Side-chain changes in an antibody against a Helicobacter protein

The target is a dihydroneopterin aldolase/epimerase domain-containing protein from Helicobacter: MEQITLHIENLTFEAIIGILECERLNPQKILVEAHITYTYQSEHYLDYVLISEIIRHHLQTKTYELLESALIDIIDDLKAQFNTITCITLCIKKPDILAPLVVGASVTKTF

The starting binder is an antibody Fv with heavy and light variable domains: VH: QVQLVQSGAEVKKPGSSVKVSCKASGGTSSLGFLHWVRQAPGQGLEWMGIILSQSGKAYYNQRFKGRVTITADESTSTAYMELSSLRSEDTAVYYCARVPDDIDYFSGLGVWGQGTLVTVSS VL: DIVMTQTPLSLSVTPGQPASISCRSSQSLVHNGVNSYVHWYLQKPGQSPQLLIYEVSKRFSGVPDRFSGSGSGTDFTLKISRVEAEDVGVYYCMQSSPTSGTFGQGTKLEIK

Predicted structure:
């Protein structure tokens, strides 16, 4: 029974996210990184294209205000969809809003 | 409210291919995660596959053994299902469908196209 | 591969009487210890399918409250508390997963 960690790095796209007035009105570039650890057996692997699309779907359709809300919502949904997941680290950064300062948040959750 | 509008009915010969289109309109015009379902005359519904429209990644019912190709063009909000090596038993109404925006994206299919009749006959 | 088996395949009901349709999966549909993705559709004659119940028991918008769903594990049920003439058609259960779906065979409901 192996533990495999998927790496999703440099997932970049525009989304409405944040609490600032300009953030509510204008899409901004975000940078997402995910590391997903799961129990692998009998060739039942997790599909990182599918997982990346789920992450993108949340961020592009839910217009989250807080990064923390987005992180928790996405992590809980991924675990609900893929019950072999044992650990998720998800990081979302907003590289442009306070440039040159890059701000973001991450959560690690073990199941 | 998203609506799905499909291309018109087609008559095909055995051994040929058919390509059915499904255009999303209204609301956001997003295709989202789009399913294809068919129904032979007098028969039940048969799930054919799904496309994740942003990536273009598709997943298929293995019963079709590579005869189905599902694609999407987000710039035109149009998806396509192509079925090759047609047989008479492929005569069916073909539907595209998706989950409504207000429901979990892997949940129930609340938005359906009008269906496209494909008739395969000599 | 998951198989969804509906019973009965045909049902004839006197208007105003209840109806019940069962759907059994070949495998447990407990998804991560929580909600099963089992849905119910009605296909009226000459129409596209329409969603009635999603995620076992949630009623879709516009669906009358005489329709209800229940079940867990392998056994799922659609109930109509009082059948009306407009309920005629074929009922399908469906399970869905992130990259697949399976319909039951259908149950034809007729008014006698």

The site is largely helical. One target helix presents Val49, Leu50, Glu53, Ile54, Arg56 and His57, another presents Asp77, Ala80 and Gln81, and loops supply Asp47 and Asp47's distant sequence neighbours Phe82 and Asn83. Heavy CDR1 and CDR2 face the first helix, heavy CDR3 spans both, and light CDR1 meets the end of the second.

Binder residues are labelled heavy or light, and are numbered sequentially along each chain. However plausible, the structures and binding effects described here are computed predictions, not measurements. Each mutant is compared with its parent, the best design up to that point.

The first mutant combines heavy L52I + light P98A. Heavy Leu52 rests against target Leu50 and Glu53, and light Pro98 also lies on target Leu50. Predicted affinity decreases sharply, and the parent stays. The mutant cannot be placed reliably on the target. Both changes reshape the nonpolar surface around the same leucine, which may spoil the fit, but their effects cannot be separated.

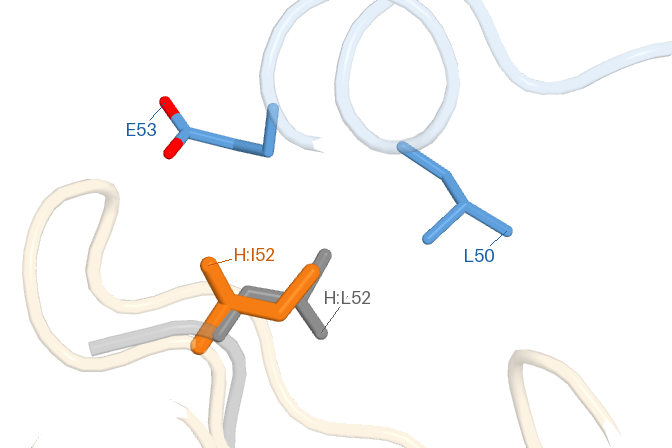
Heavy L52I beside target Leu50 and Glu53, with the old side chain gray, the new one orange and target residues blue. These views use one predicted model apiece and draw its polar contacts as dashes; only those that persist from model to model count as bonds in the text.

In heavy S53F + S55G, the first serine has no stable target contact, while the second hydrogen-bonds to target Glu53 through both backbone and side chain. The pair is predicted to be very harmful and is dropped. No dependable binding position emerges. Glycine removes a hydroxyl suited to the carboxylate, and phenylalanine may crowd the loop, so either could be responsible.

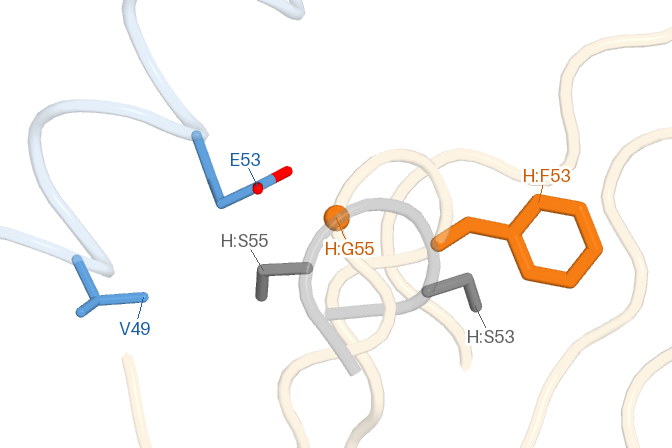
Heavy S53F + S55G with target Val49 and Glu53.

Heavy S55Y alone exchanges the serine bonded to target Glu53 for a larger hydroxyl-bearing residue. A large decrease in predicted affinity follows, leaving the parent in place. The modelled complex is too uncertain to show contacts, but tyrosine probably holds its hydroxyl too far out to reproduce serine's short-range bond.

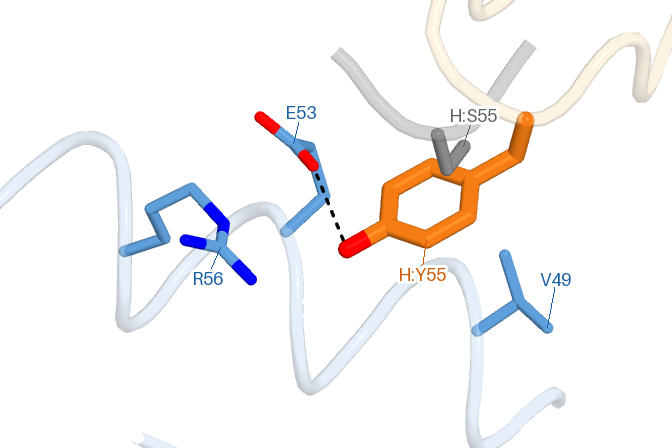
Heavy S55Y with target Val49, Glu53 and Arg56.

Heavy Y105K replaces a ring that lies against target Ile54 and His57 and hydrogen-bonds to Asp77. The change is predicted to be strongly harmful and is not kept. No trustworthy complex results. Although lysine could in principle pair with the aspartate, its charge is probably costly beside the nonpolar isoleucine.

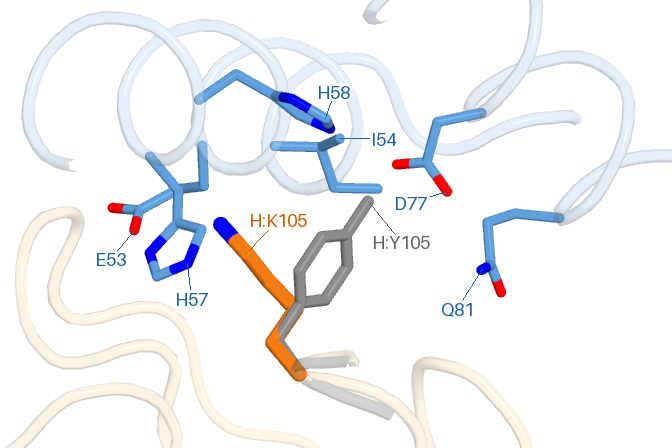
Heavy Y105K, laid onto the parent's pose, with target Glu53, Ile54, His57, His58, Asp77 and Gln81.

Next comes heavy S30L + D104R. Heavy Ser30 makes no lasting contact, and heavy Asp104 sits near the like charge of target Asp77. Predicted affinity increases, and this mutant becomes the parent. Heavy Arg104 forms a salt bridge with target Asp77, while heavy Leu30 only grazes target Gln60 and Thr61. Turning repulsion into attraction is the likeliest explanation, though neither change is tested alone.

The binder also shifts. Heavy Lys57 gains a salt bridge to target Asp47, heavy Phe33 reaches target Ile54, and heavy Tyr105 reaches target His58. Light His31 and Asn32 give up hydrogen bonds to the target backbone at Ala80 and Lys79.

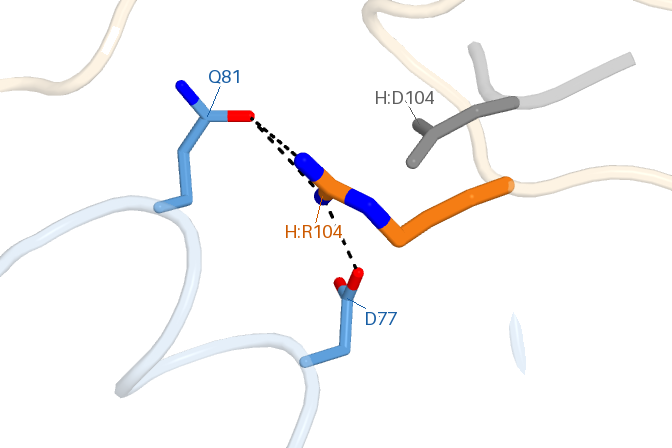
Heavy D104R with target Asp77 and Gln81.

Heavy F33W + S55Y alters the phenylalanine lying across target Glu53, Ile54 and His57, and the serine whose backbone bonds to Glu53. Predicted affinity decreases greatly, and the parent is retained. Tryptophan meets the same residues as phenylalanine. Tyrosine leans on target Val49 and Glu53 without the backbone bond, and heavy Lys57 loses its salt bridge. Given the earlier result for heavy S55Y, the tyrosine may account for much of the loss.

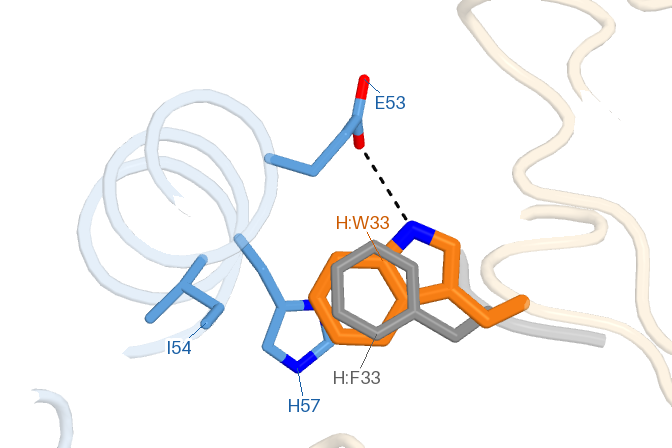
Heavy F33W with target Glu53, Ile54 and His57.

Heavy F33Y adds just a hydroxyl to the ring covering target Glu53, Ile54 and His57. It is predicted to be harmful and is set aside. The tyrosine hydrogen-bonds to the backbone of target Glu53 but leaves Ile54, suggesting that the polar bond does not repay the lost nonpolar contact.

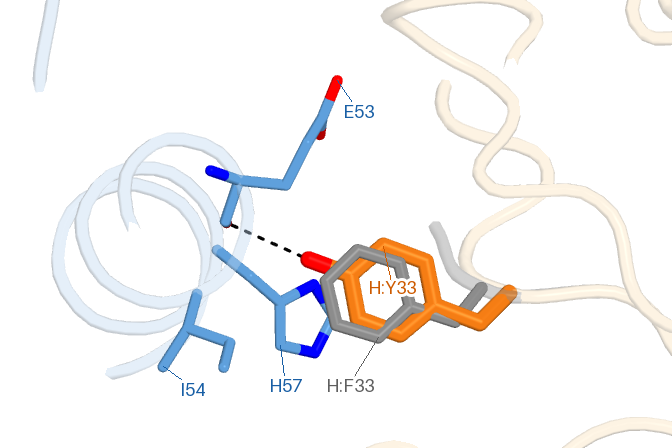
Heavy F33Y with target Glu53, Ile54 and His57.

Heavy Q54F replaces a glutamine that touches target Glu53 and Arg56 and bonds to Glu53 through its backbone. The change is predicted to be harmless, with no clear gain, so glutamine stays. Phenylalanine preserves these contacts and adds target His57, while heavy Tyr105 gains hydrogen bonds to target Thr61 and the His57 backbone. The added contacts do not explain the unchanged outcome.

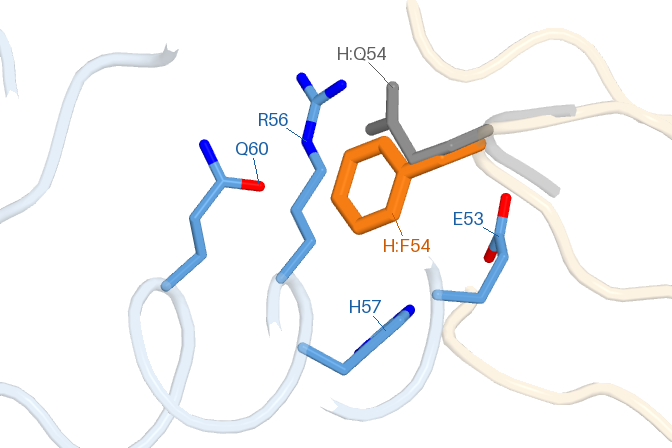
Heavy Q54F with target Glu53, Arg56, His57 and Gln60.

Light H31Q + Y37F changes a histidine with no persistent contact in this parent and a tyrosine that hydrogen-bonds to the backbone of target Ala80. The pair is predicted to be helpful and is carried forward. Light Gln31 likewise has no regular partner, and light Phe37 merely brushes target Ala80 and Gln81. The contacts offer no clear reason for the gain, and neither change can take sole credit.

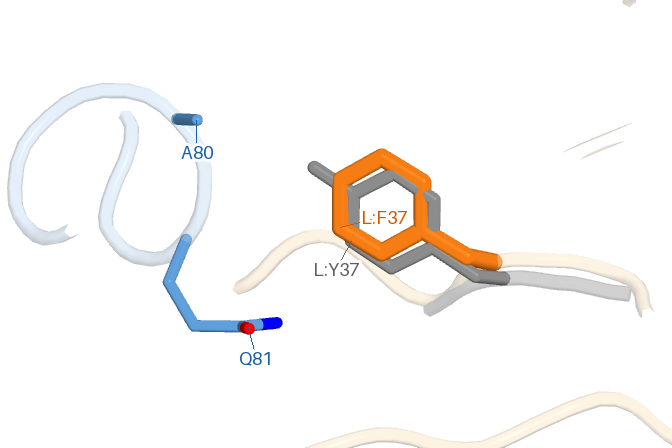
Light Y37F with target Ala80 and Gln81.

In heavy Q54D + light P98H, the original glutamine rests on target Arg56, and the proline nestles against target Leu50, Gln81 and Phe82. Predicted affinity decreases steeply, so neither change is kept. The mutant has no reliable placement. A polar histidine may suit the proline's largely nonpolar niche poorly, and aspartate may be repelled by target Glu53 despite the nearby arginine.

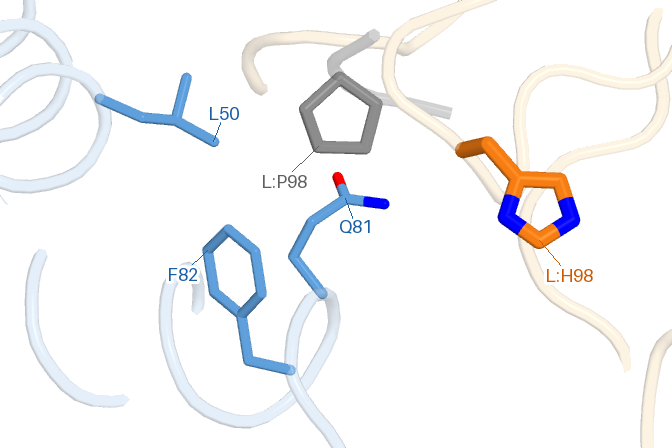
Light P98H, laid onto the parent's pose, with target Leu50, Gln81 and Phe82.

Heavy F33Y + S55W changes the ring over target Glu53, Ile54 and His57 along with the serine bonded to Glu53. This combination is predicted to be harmful, and the parent stands. Tryptophan reaches target Leu11, Val49 and Ser52 and hydrogen-bonds to Glu53, but tyrosine retains only a glancing contact with Glu53. Heavy Leu52 and Phe106 leave target Leu50, which light Thr99 now touches, and heavy Tyr105 leaves target His58. New contacts at the edge seem to come at the expense of central packing.

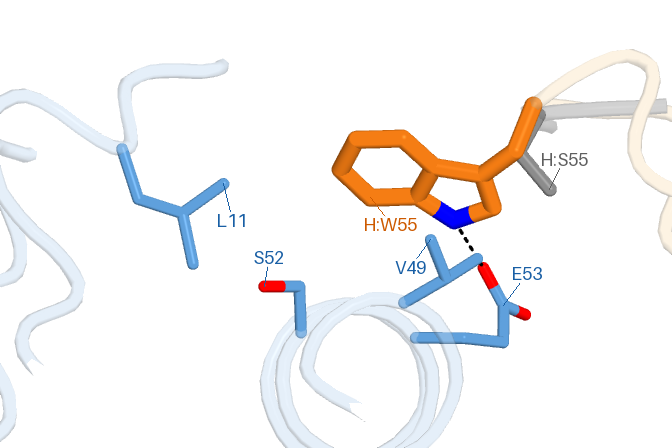
Heavy S55W with target Leu11, Val49, Ser52 and Glu53.

Heavy K57L + light G33H replaces a lysine that pairs with target Asp47 and touches Val49, and a glycine bonded backbone to backbone with target Asn83. Predicted affinity decreases, and the pair is discarded. Histidine keeps the backbone bond and meets target Tyr38, His44, Tyr45 and Thr84, hydrogen-bonding to Thr84 and the His44 backbone. Leucine retains only the Val49 contact. The lost salt bridge may outweigh what histidine adds, although histidine could carry its own cost.

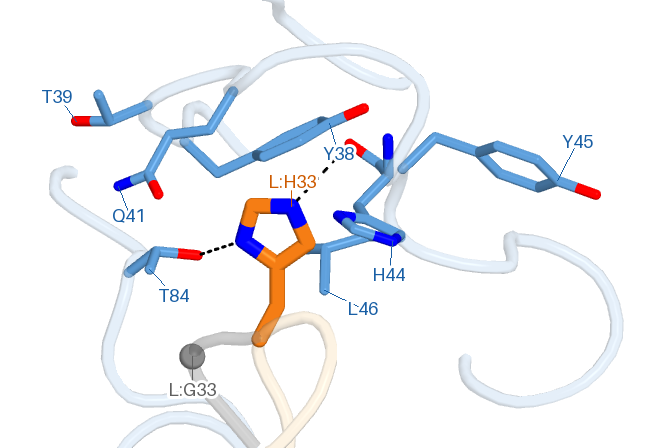
Light G33H with target Tyr38, Thr39, Gln41, His44, Tyr45, Leu46 and Thr84.

Heavy F33W + D101F involves the phenylalanine on target Glu53, Ile54 and His57, and an aspartate just within reach of target Thr61 and Lys62. The result is a decrease in predicted affinity, with no change of parent. Tryptophan trades target His57 for Leu50, and heavy Phe101 settles on target Thr61. The larger ring at heavy position 33 may fit the helix less well, but its effect is not isolated.

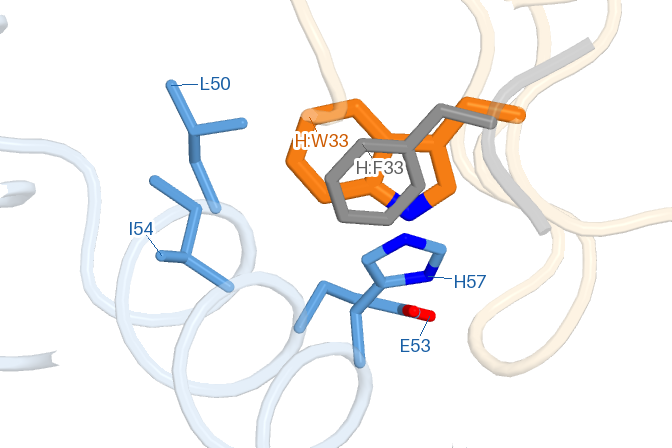
Heavy F33W with target Leu50, Glu53, Ile54 and His57.

Heavy Y105I puts a branched aliphatic side chain where tyrosine contacts target Ile54, His57 and His58. The change is predicted to be helpful and joins the parent. Isoleucine keeps the same partners. Heavy Asp101 now lies against target Thr61 and bonds through its backbone to target Lys62, while heavy Ser55 loses packing against target Glu53 but remains hydrogen-bonded to it. Together with the lysine mutant of an earlier parent, this suggests that the position needs nonpolar character more than a ring, and that a compact residue lets the loop settle closer.

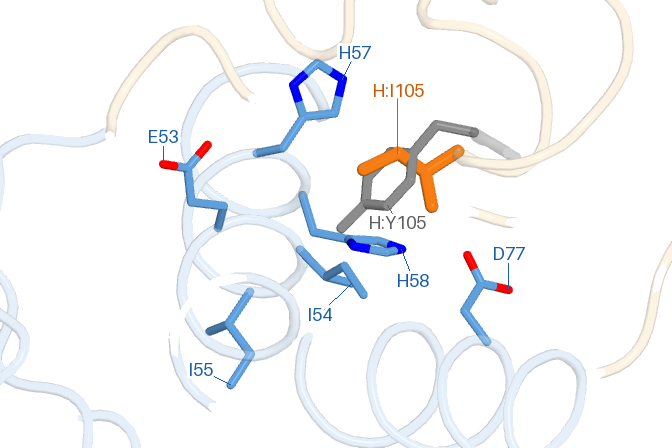
Heavy Y105I with target Glu53, Ile54, Ile55, His57, His58 and Asp77.

Heavy S55R places a positive charge where serine bonds to target Glu53 through backbone and hydroxyl. Predicted affinity decreases, and serine is retained. Arginine finds no stable partner, and neighbouring heavy Gln54 loses its hold on target Glu53 and Arg56. New hydrogen bonds, from heavy Ser53 to target Glu53 and heavy Thr28 to the target Thr61 backbone, apparently fail to compensate. Size and geometry seem to matter more here than opposite charge.

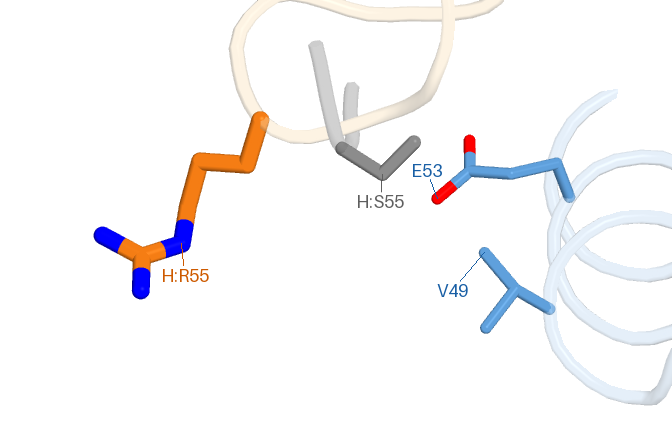
Heavy S55R with target Val49 and Glu53.

Heavy Q54K + light P98Y replaces the glutamine on target Glu53 and Arg56 and the proline on target Leu50, Gln81 and Phe82. The pair is predicted to be harmful and is not adopted. Lysine keeps the glutamine's contacts but brings a like charge near target Arg56. Tyrosine loses touch with target Gln81, to which heavy Arg104 and light Asn35 also lose hydrogen bonds. Either repulsion or this disturbed network could explain the decrease.

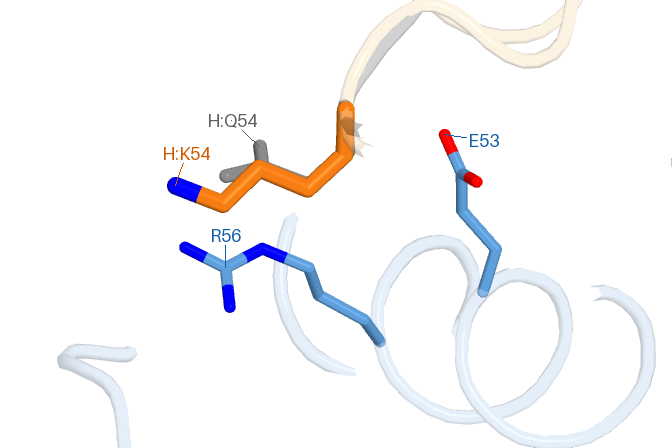
Heavy Q54K with target Glu53 and Arg56.

Heavy G32M adds a side chain where glycine scarcely reaches target His57. Predicted affinity decreases, so glycine remains. Methionine lies against target Arg56 and His57, but heavy Ile105 loses target His58, suggesting that the added bulk disturbs the seating of heavy CDR3.

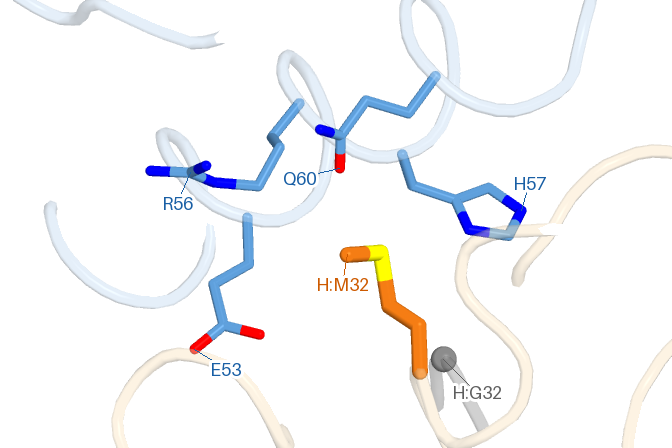
Heavy G32M with target Glu53, Arg56, His57 and Gln60.

The best design overall carries heavy S30L + D104R + Y105I and light H31Q + Y37F. Its predicted affinity is far above that of the starting binder, and its interface is modelled with confidence.

Its sequence is: VH: QVQLVQSGAEVKKPGSSVKVSCKASGGTSLLGFLHWVRQAPGQGLEWMGIILSQSGKAYYNQRFKGRVTITADESTSTAYMELSSLRSEDTAVYYCARVPDDIRIFSGLGVWGQGTLVTVSS VL: DIVMTQTPLSLSVTPGQPASISCRSSQSLVQNGVNSFVHWYLQKPGQSPQLLIYEVSKRFSGVPDRFSGSGSGTDFTLKISRVEAEDVGVYYCMQSSPTSGTFGQGTKLEIK

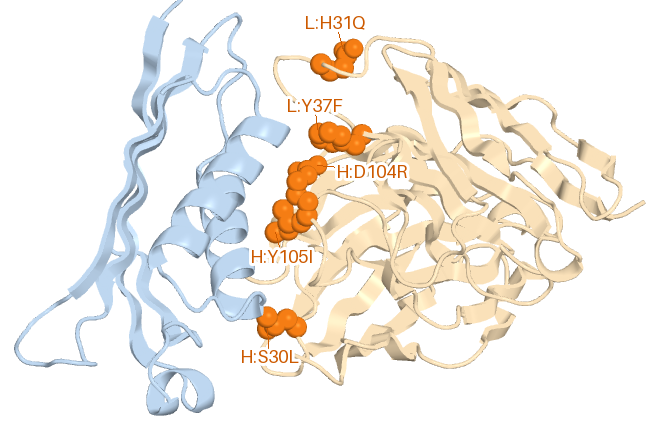
The whole final complex, with the target pale blue, the binder pale orange and side chains that differ from the start as orange spheres.

The predictions favor a closely fitted nonpolar centre over target Leu50, Ile54 and His57, supplied by heavy Phe33, Leu52, Ile105 and Phe106 with light Pro98. Phenylalanine is preferred to tyrosine at heavy position 33, and isoleucine to tyrosine at 105. Around this centre they favor complementary charges, with heavy Arg104 beside target Asp77 and heavy Lys57 paired with target Asp47, though the evidence for both comes from paired changes.

Target Glu53 is best served by the small heavy Ser55 and the adjoining backbone, while heavy position 54 accepts glutamine or phenylalanine. At the rim, the backbones of heavy Asp101 and Ile103 bond to target Lys62, and light Gly33 and Asn35 bond to the target stretch from Ala80 to Asn83. Light Gln31 and Phe37 are favored as a pair despite little direct contact.

The predictions disfavor lysine at heavy position 105, bulky residues at heavy 55 and methionine at heavy 32. Less certainly, they argue against charge at heavy 54 and against replacing light Pro98. Above all, they disfavor larger side chains that gain new contacts while displacing the central packing or the polar bonds around it.